Minibinder design against ribosomal protein uL22

A phenylalanine on a helix of large ribosomal subunit protein uL22, just ahead of a loop with neighboring lysines, was the landmark of the site addressed by this 71-residue minibinder. None of the designs was made or assayed, so every structure and every effect on binding described here is a computed prediction.

Target sequence: MQEARATTKYQRVSPYKVRLVIDQIRGMQVESAMNLLAFSKKRVAGVVRQTLKSAVANAEENLGLDVDTLVVSQAYVDQGPSMKRFKPRARGRATRILKRTSHITVAVCPQVD

Starting binder sequence: SEGEDEDEDNMTEEQLEAHAAKNRKKARKMTIAQVANLAQVALNVYERTGEQAQFRLYETVMQVLDEKLAQ

Predicted starting complex, target first:
Amino acid sequence: MQEARATTKYQRVSPYKVRLVIDQIRGMQVESAMNLLAFSKKRVAGVVRQTLKSAVANAEENLGLDVDTLVVSQAYVDQGPSMKRFKPRARGRATRILKRTSHITVAVCPQVD
Amino acid sequence: SEGEDEDEDNMTEEQLEAHAAKNRKKARKMTIAQVANLAQVALNVYERTGEQAQFRLYETVMQVLDEKLAQ
Repeated sequence: MQEARATTKYQRVSPYKVRLVIDQIRGMQVESAMNLLAFSKKRVAGVVRQTLKSAVANAEENLGLDVDTLVVSQAYVDQGPSMKRFKPRARGRATRILKRTSHITVAVCPQVD
Repeated sequence: SEGEDEDEDNMTEEQLEAHAAKNRKKARKMTIAQVANLAQVALNVYERTGEQAQFRLYETVMQVLDEKLAQ
């Protein structure tokens, strides 16, 4: 079974927030998923859409697959390392905060039905 | 910080209308078939999840579909 995938690592978005979007597109035709994500204002939707676009490009360029036949066969997020950030505070002081990162994977394959 | 999660659940009515206007502009560039499909996809996601943003998207793209069919 031909399948193409892409992974976007170290994204400064919460894995939980990504998972909400990822669950919506799993199983969709690629064109439908791309359009749904393009109409969302959520920041995570942009990251997911870019990852999906990369997976589609891999399917087209490496496997010669017809984009019009593709569905989202796999979509998931893994937690990446937490990154330390400094939030500015009064009088030049900064507070350390931890921000989670995400590794986002999207795979596409031809629709079997 | 609360400011990093900017979804439609936290938007004012004015912000929601501005987003809908942007989406209508995008949808007008699409074919009738694409708009109809997007409307169905948004409604299906709304039925599964209850997410109001998806129902608003459905309403927005249905307006555009009606416009295209009237012409």

In the starting model, that phenylalanine, target F39, was surrounded by binder N23, K26, A27, M30, L38 and L57. The binder's second helix ran across target M28, S32 and L36 toward Q24, while its acidic N-terminal loop reached target K17 and K42. Each variant was built from, and compared with, the working design, meaning the best one up to that point. All mutations were in the binder.

The variant with M11F and V45F was predicted to bind worse than the starting design. Binder M11, in the N-terminal loop, had rested against target K41, and V45, in the second helix, against target Q24. With both replaced by phenylalanine, the binder could not be placed reliably on the target. A rigid ring may have been too bulky at either spot, but the effects could not be separated.

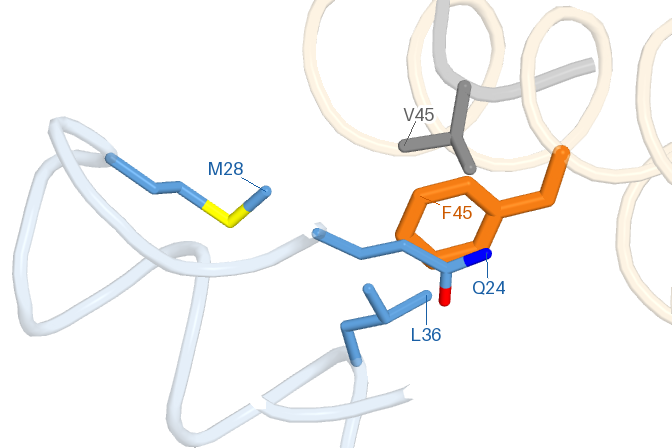
V45F near target Q24, M28 and L36, with the old side chain in gray, the new one in orange and target residues in blue. Dashes in these pictures mark polar contacts in a single prediction; a bond that most other predictions lack is treated as absent in the text.

With A20D and E51D, the modelled interaction got stronger. Position 20, in the first helix, had no lasting contact with the target as either residue. In the loop after the second helix, D51 kept the hydrogen bond to target Q24 and the salt bridge to K42 that glutamate had made. Binder Q54 gained a hydrogen bond to Q24, while D5 stopped leaning on target K17. The shorter acid may have let this end of the binder settle around Q24, although neither mutation was tried alone. Both were carried into the working design.

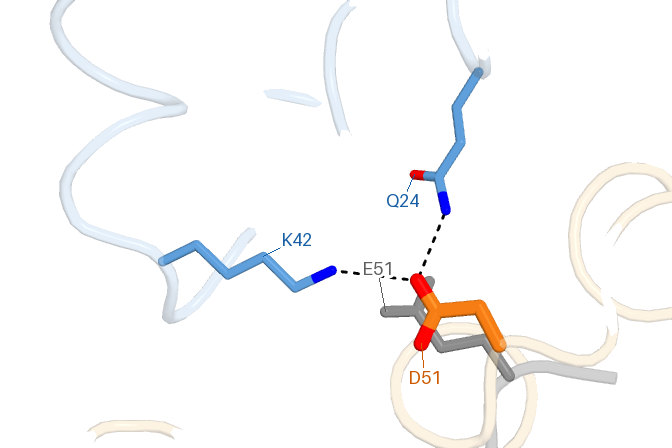
E51D with target Q24 and K42.

E2D, E6D and A27E together were expected to give a much weaker binder. E2 and E6, in the N-terminal loop, had held no steady contacts, whereas A27, in the first helix, had sat against target F39. The variant had no dependable bound structure. Putting a long, charged side chain against an aromatic ring was the likeliest cause, though the accompanying mutations left that unproven.

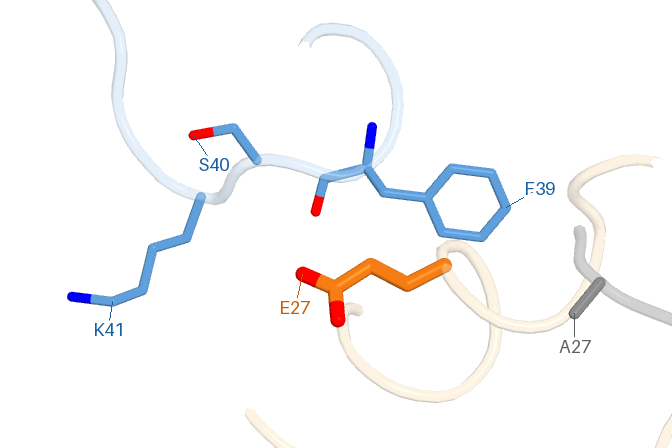
A27E with target F39, S40 and K41, the variant superimposed on the earlier design's pose.

The combination of V45Q, R48N and D51A was predicted to bind far worse. All of these positions had faced target Q24: V45 lay against it, R48 hydrogen-bonded to its backbone, and D51 hydrogen-bonded to it while also pairing with target K42. No clear binding mode remained. Glutamine was more polar than valine, asparagine lacked arginine's reach, and alanine offered no charge or side-chain hydrogen bond, so any or all could have contributed.

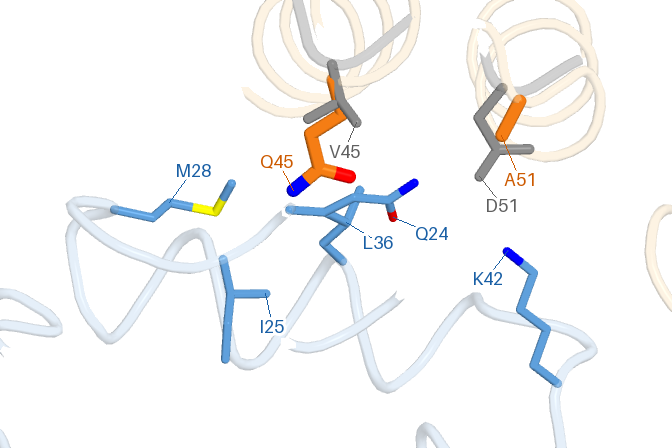
V45Q and D51A with target Q24, I25, M28, L36 and K42, the variant overlaid on the earlier design's pose.

T49D alone made the modelled interaction much weaker. T49, at the end of the second helix, had only grazed target Q24, yet the position of the mutant binder was uncertain. So light a contact did not explain the result. A new negative charge close to binder D51 may have disturbed the local structure.

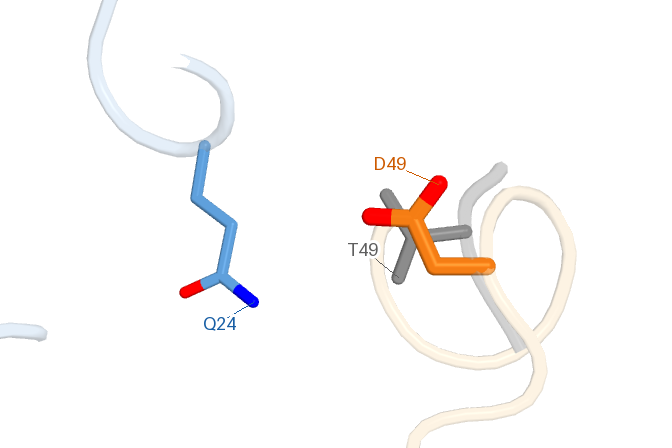
T49D beside target Q24.

A much weaker binder was also expected from N37F. In the second helix, N37 had hydrogen-bonded to target S32, and after the mutation the model gave no trustworthy arrangement of the two proteins. Phenylalanine could not make that bond and needed more room, which suggested that a compact polar group suited the spot opposite the serine.

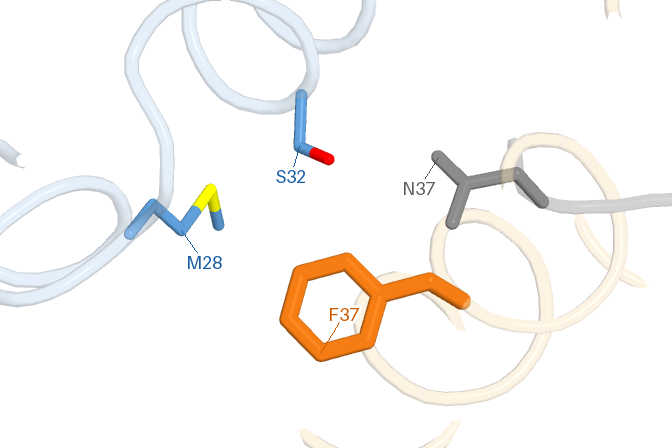
N37F with target M28 and S32.

The A53D variant was predicted to bind better. A53, early in the third helix, had scarcely reached target K41. The aspartate lay against K41 and formed salt bridges with both K41 and K42, so the gain plausibly came from placing a negative charge where both lysines could use it. Farther away, binder D5 settled against target K17 with a backbone hydrogen bond, and D9 formed a salt bridge to the same lysine. A53D joined A20D and E51D in the working design.

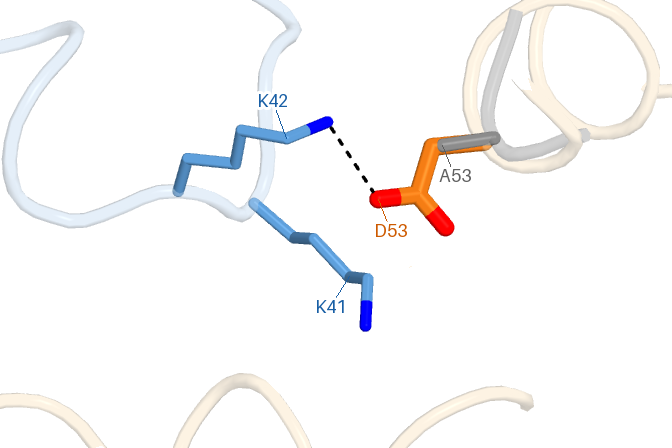
A53D with target K41 and K42.

On that background, T60S weakened the modelled interaction. Neither threonine nor serine at this third-helix position kept a contact with the target, although the salt bridge from binder D9 to target K17 disappeared. Any effect was presumably indirect, perhaps through the loss of a methyl group that helped the binder's helices fit together.

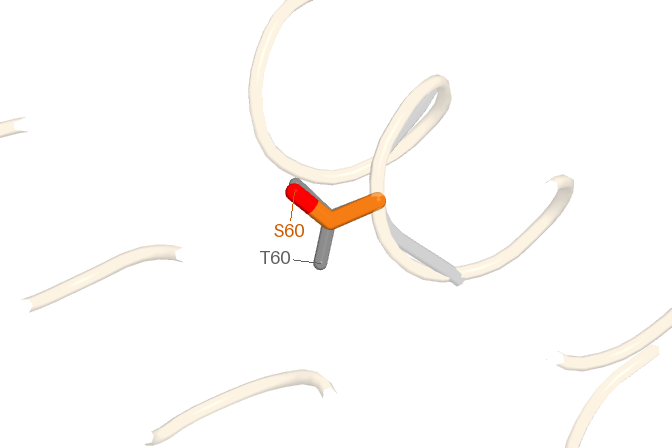
T60S, with no target residue near enough to be drawn.

E8L was predicted to bind far worse. In the working design, E8 of the N-terminal loop had made a backbone hydrogen bond with target K41, lain along K42 and R43, and hydrogen-bonded to the backbone of R43. Leucine held no steady contact, and binder D5 also lost its hold on target K17. The glutamate appeared to tether a flexible loop to a basic stretch of the target, a job for which an uncharged, nonpolar side chain was poorly suited.

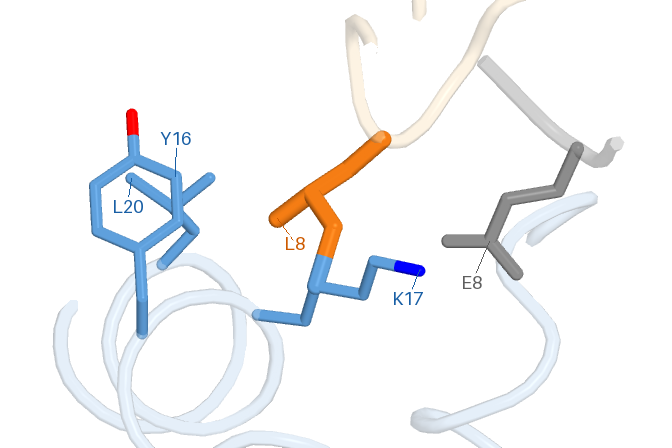
E8L with target Y16, K17 and L20, the old binder superimposed on the new pose.

With A27F, the modelled interaction became much weaker. The new ring still touched target F39, as the alanine had, but the binder shifted on the target. Binder D5 lost its contacts with target K17 and E8 lost its backbone hydrogen bond to K41. A new salt bridge from D7 to K17 and a contact between Q54 and target L36 did not compensate. The space beside F39 seemed to fit a methyl group, with anything much larger displacing the binder.

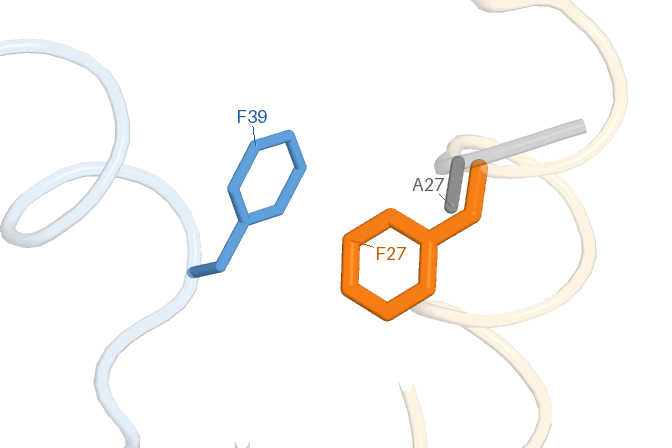
A27F against target F39.

The A27D variant was expected to be a far weaker binder. Where alanine had offered target F39 a small nonpolar surface, aspartate left the complex without a well-defined geometry. Burying a carboxylate against the ring would cost it its surrounding water, and aspartate is also a poorer helix former. Together with A27F, this pointed to a position that needed to be both small and nonpolar, and it supported the suspicion about A27E.

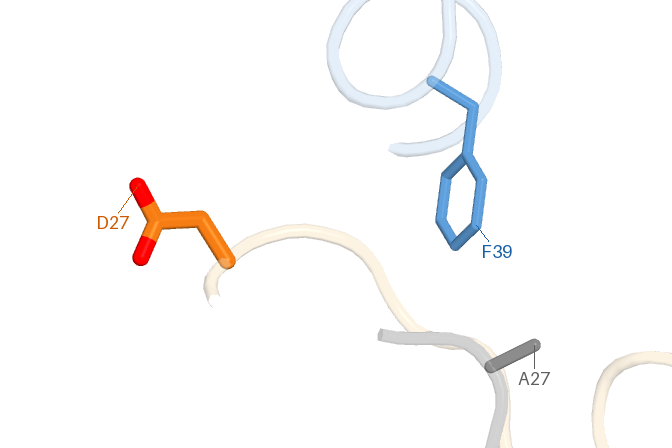
A27D with target F39, the variant overlaid on the earlier design's pose.

Predicted binding got worse with Q54D. The glutamine, in the third helix, had hydrogen-bonded to target Q24, whereas the aspartate only brushed K42. Binder D51 lost its bonds to both Q24 and K42, and L38 lost contact with target L36, although V45 picked up L36 and D5 formed a salt bridge with target K99. The shorter side chain probably could not reach Q24, and another acid beside D51 and D53 may have crowded like charges. Aspartate had helped at position 53, but the benefit did not extend to its neighbor.

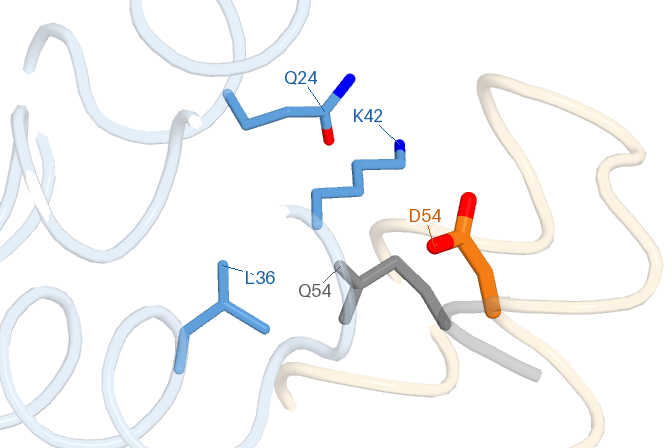
Q54D with target Q24, L36 and K42.

T49D was tried again, now with A53D present, and was again predicted to bind far worse. This time the complex could be modelled: aspartate, like threonine, only skimmed target Q24, but binder R48 lost its hydrogen bond to the Q24 backbone. The acid may have drawn the adjacent arginine away or unsettled the end of the helix, either of which would fit both attempts.

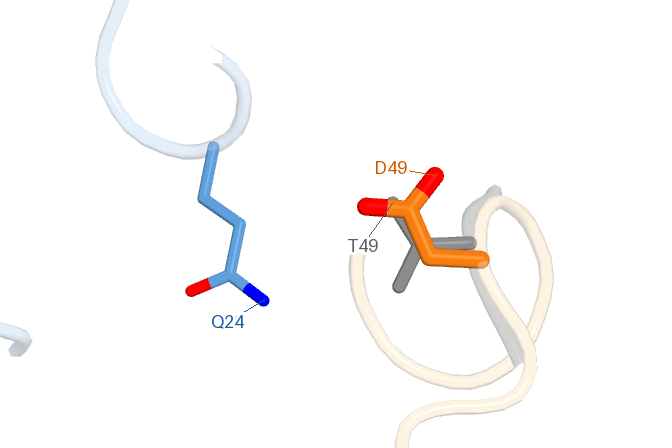
T49D next to target Q24.

T31S, V35L and T60S together gave a weaker modelled interaction. These positions, in the loop before the second helix, the second helix and the third helix respectively, had no persistent target contacts before or after. Elsewhere, binder V41 came away from target L36 and D5 no longer lay against K17. Since T60S had been unfavorable alone, the result said little about the other two mutations.

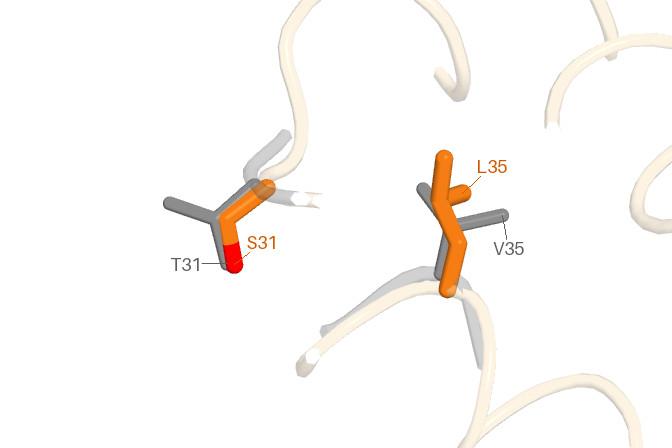
T31S and V35L, with no target residue close enough to be shown.

S1G with G3D left predicted binding about the same. Neither position at the binder's N-terminal tip engaged the target steadily in either form. Binder D5 stopped resting on target K17, and E8 lost its backbone bond to K41 and its contact with K42, all without a clear cost. Individual contacts of this loop therefore seemed a weak guide to the outcome. The working design was left unchanged.

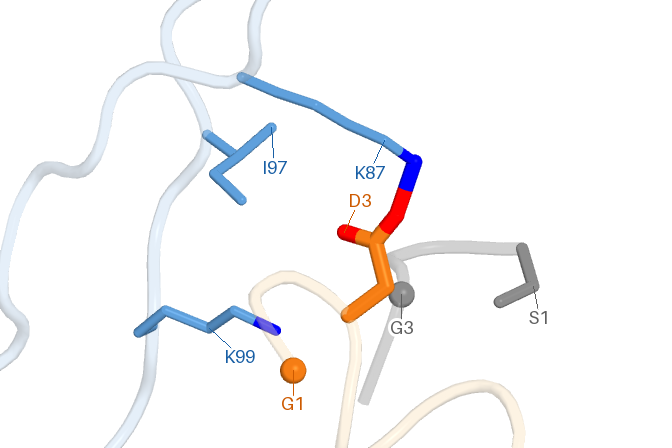
G3D and S1G with target K87, I97 and K99.

The pair V41Y and D51T was expected to be a much weaker binder. V41, in the second helix, had nestled against target M28 and L36, and D51 had bonded to Q24 and K42. The variant could not be positioned with any certainty. Tyrosine may have overfilled the hydrophobic contact, while threonine removed the charge facing K42, and the blame could not be divided.

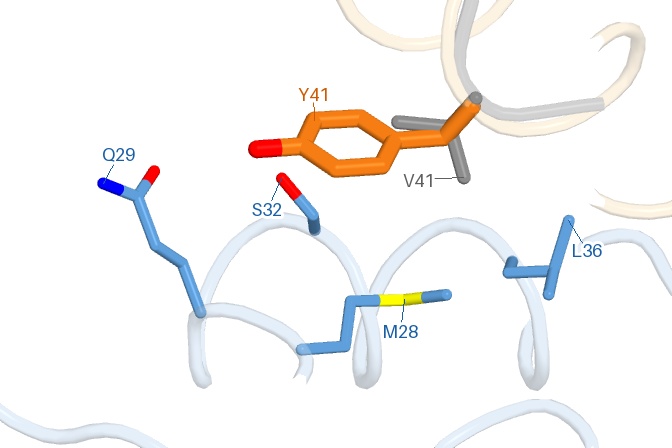
V41Y with target M28, Q29, S32 and L36, the variant superimposed on the earlier design's pose.

D9A with V41F was likewise predicted to bind far worse. Alanine could not keep the salt bridge from binder D9 to target K17, and phenylalanine put a large ring where valine had met target M28 and L36. Again no reliable complex emerged. An aromatic residue at position 41 was common to this variant and the previous one, which suggested limited room there, though neither isolated it.

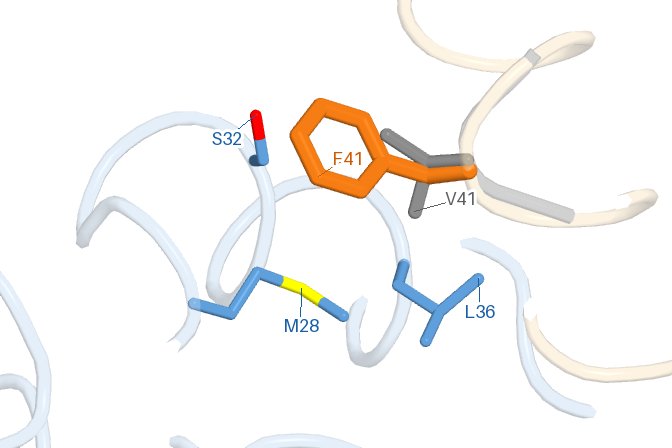
V41F with target M28, S32 and L36, the variant overlaid on the earlier design's pose.

A33K, Q40R and E59K strengthened the modelled interaction. None of these positions, 33 and 40 in the second helix and 59 in the third, held a target contact before or after. Binder E4 gained a salt bridge with target K99, while D51 lost its bridge to K42. The contacts did not readily explain the gain. The added positive charge may have eased repulsion within a very acidic binder, but no single mutation could be credited. All three were kept.

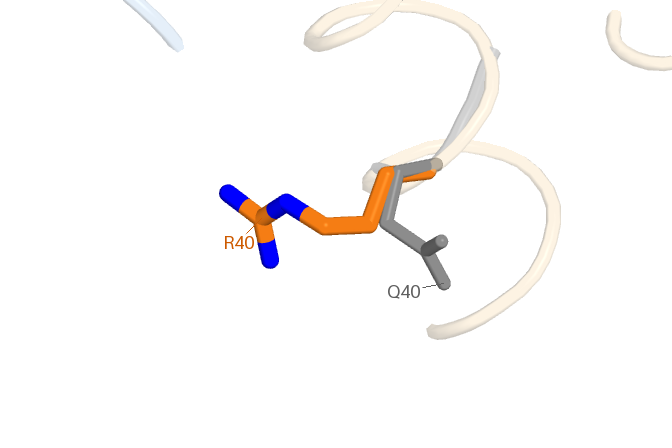
Q40R, with no target residue near enough to be drawn.

That variant was the best overall. It carried A20D, A33K, Q40R, E51D, A53D and E59K, had a confidently modelled interface, and was predicted to bind far better than the starting design.

Final binder sequence: SEGEDEDEDNMTEEQLEAHDAKNRKKARKMTIKQVANLARVALNVYERTGDQDQFRLYKTVMQVLDEKLAQ

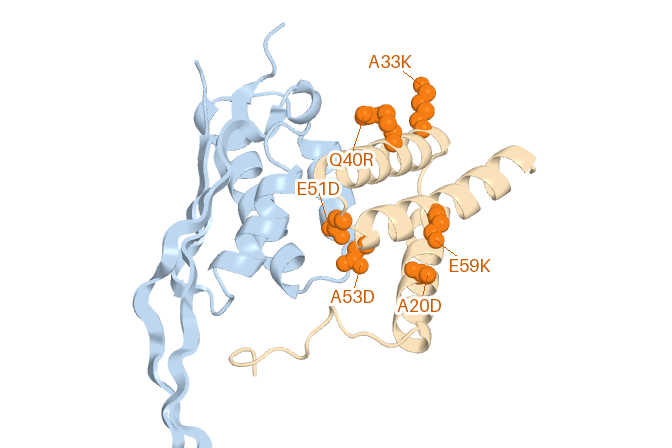
The whole final complex, with the target in pale blue, the binder in pale orange and side chains that differ from the start as orange spheres.

The predictions favored a snug enclosure for target F39: a small nonpolar residue at binder position 27, further packing from M30, L38 and L57, and hydrogen bonds from N23 and K26 to the backbone of target F39 and A38. Along the second helix they favored polar N37 opposite target S32 and, less certainly, compact valines at 41, against target M28 and L36, and at 45, against Q24. Target Q24 was also held by hydrogen bonds from binder R48, D51 and Q54. Among the target's lysines, the models favored well-placed acids, most clearly D53 between K41 and K42 and E8 alongside them, with E4 reaching K87 and K99 in the final model.

The changes to avoid, by these predictions, were bulk or negative charge at binder position 27, phenylalanine at 37, leucine in place of E8, aspartate at 49 or 54, and serine at 60. Aromatic residues at 41 and 45 were suspect, though seen only in combinations. Acids were not favored everywhere on this lysine-rich site, and the clearest gain from one came where it directly paired with the target's lysines.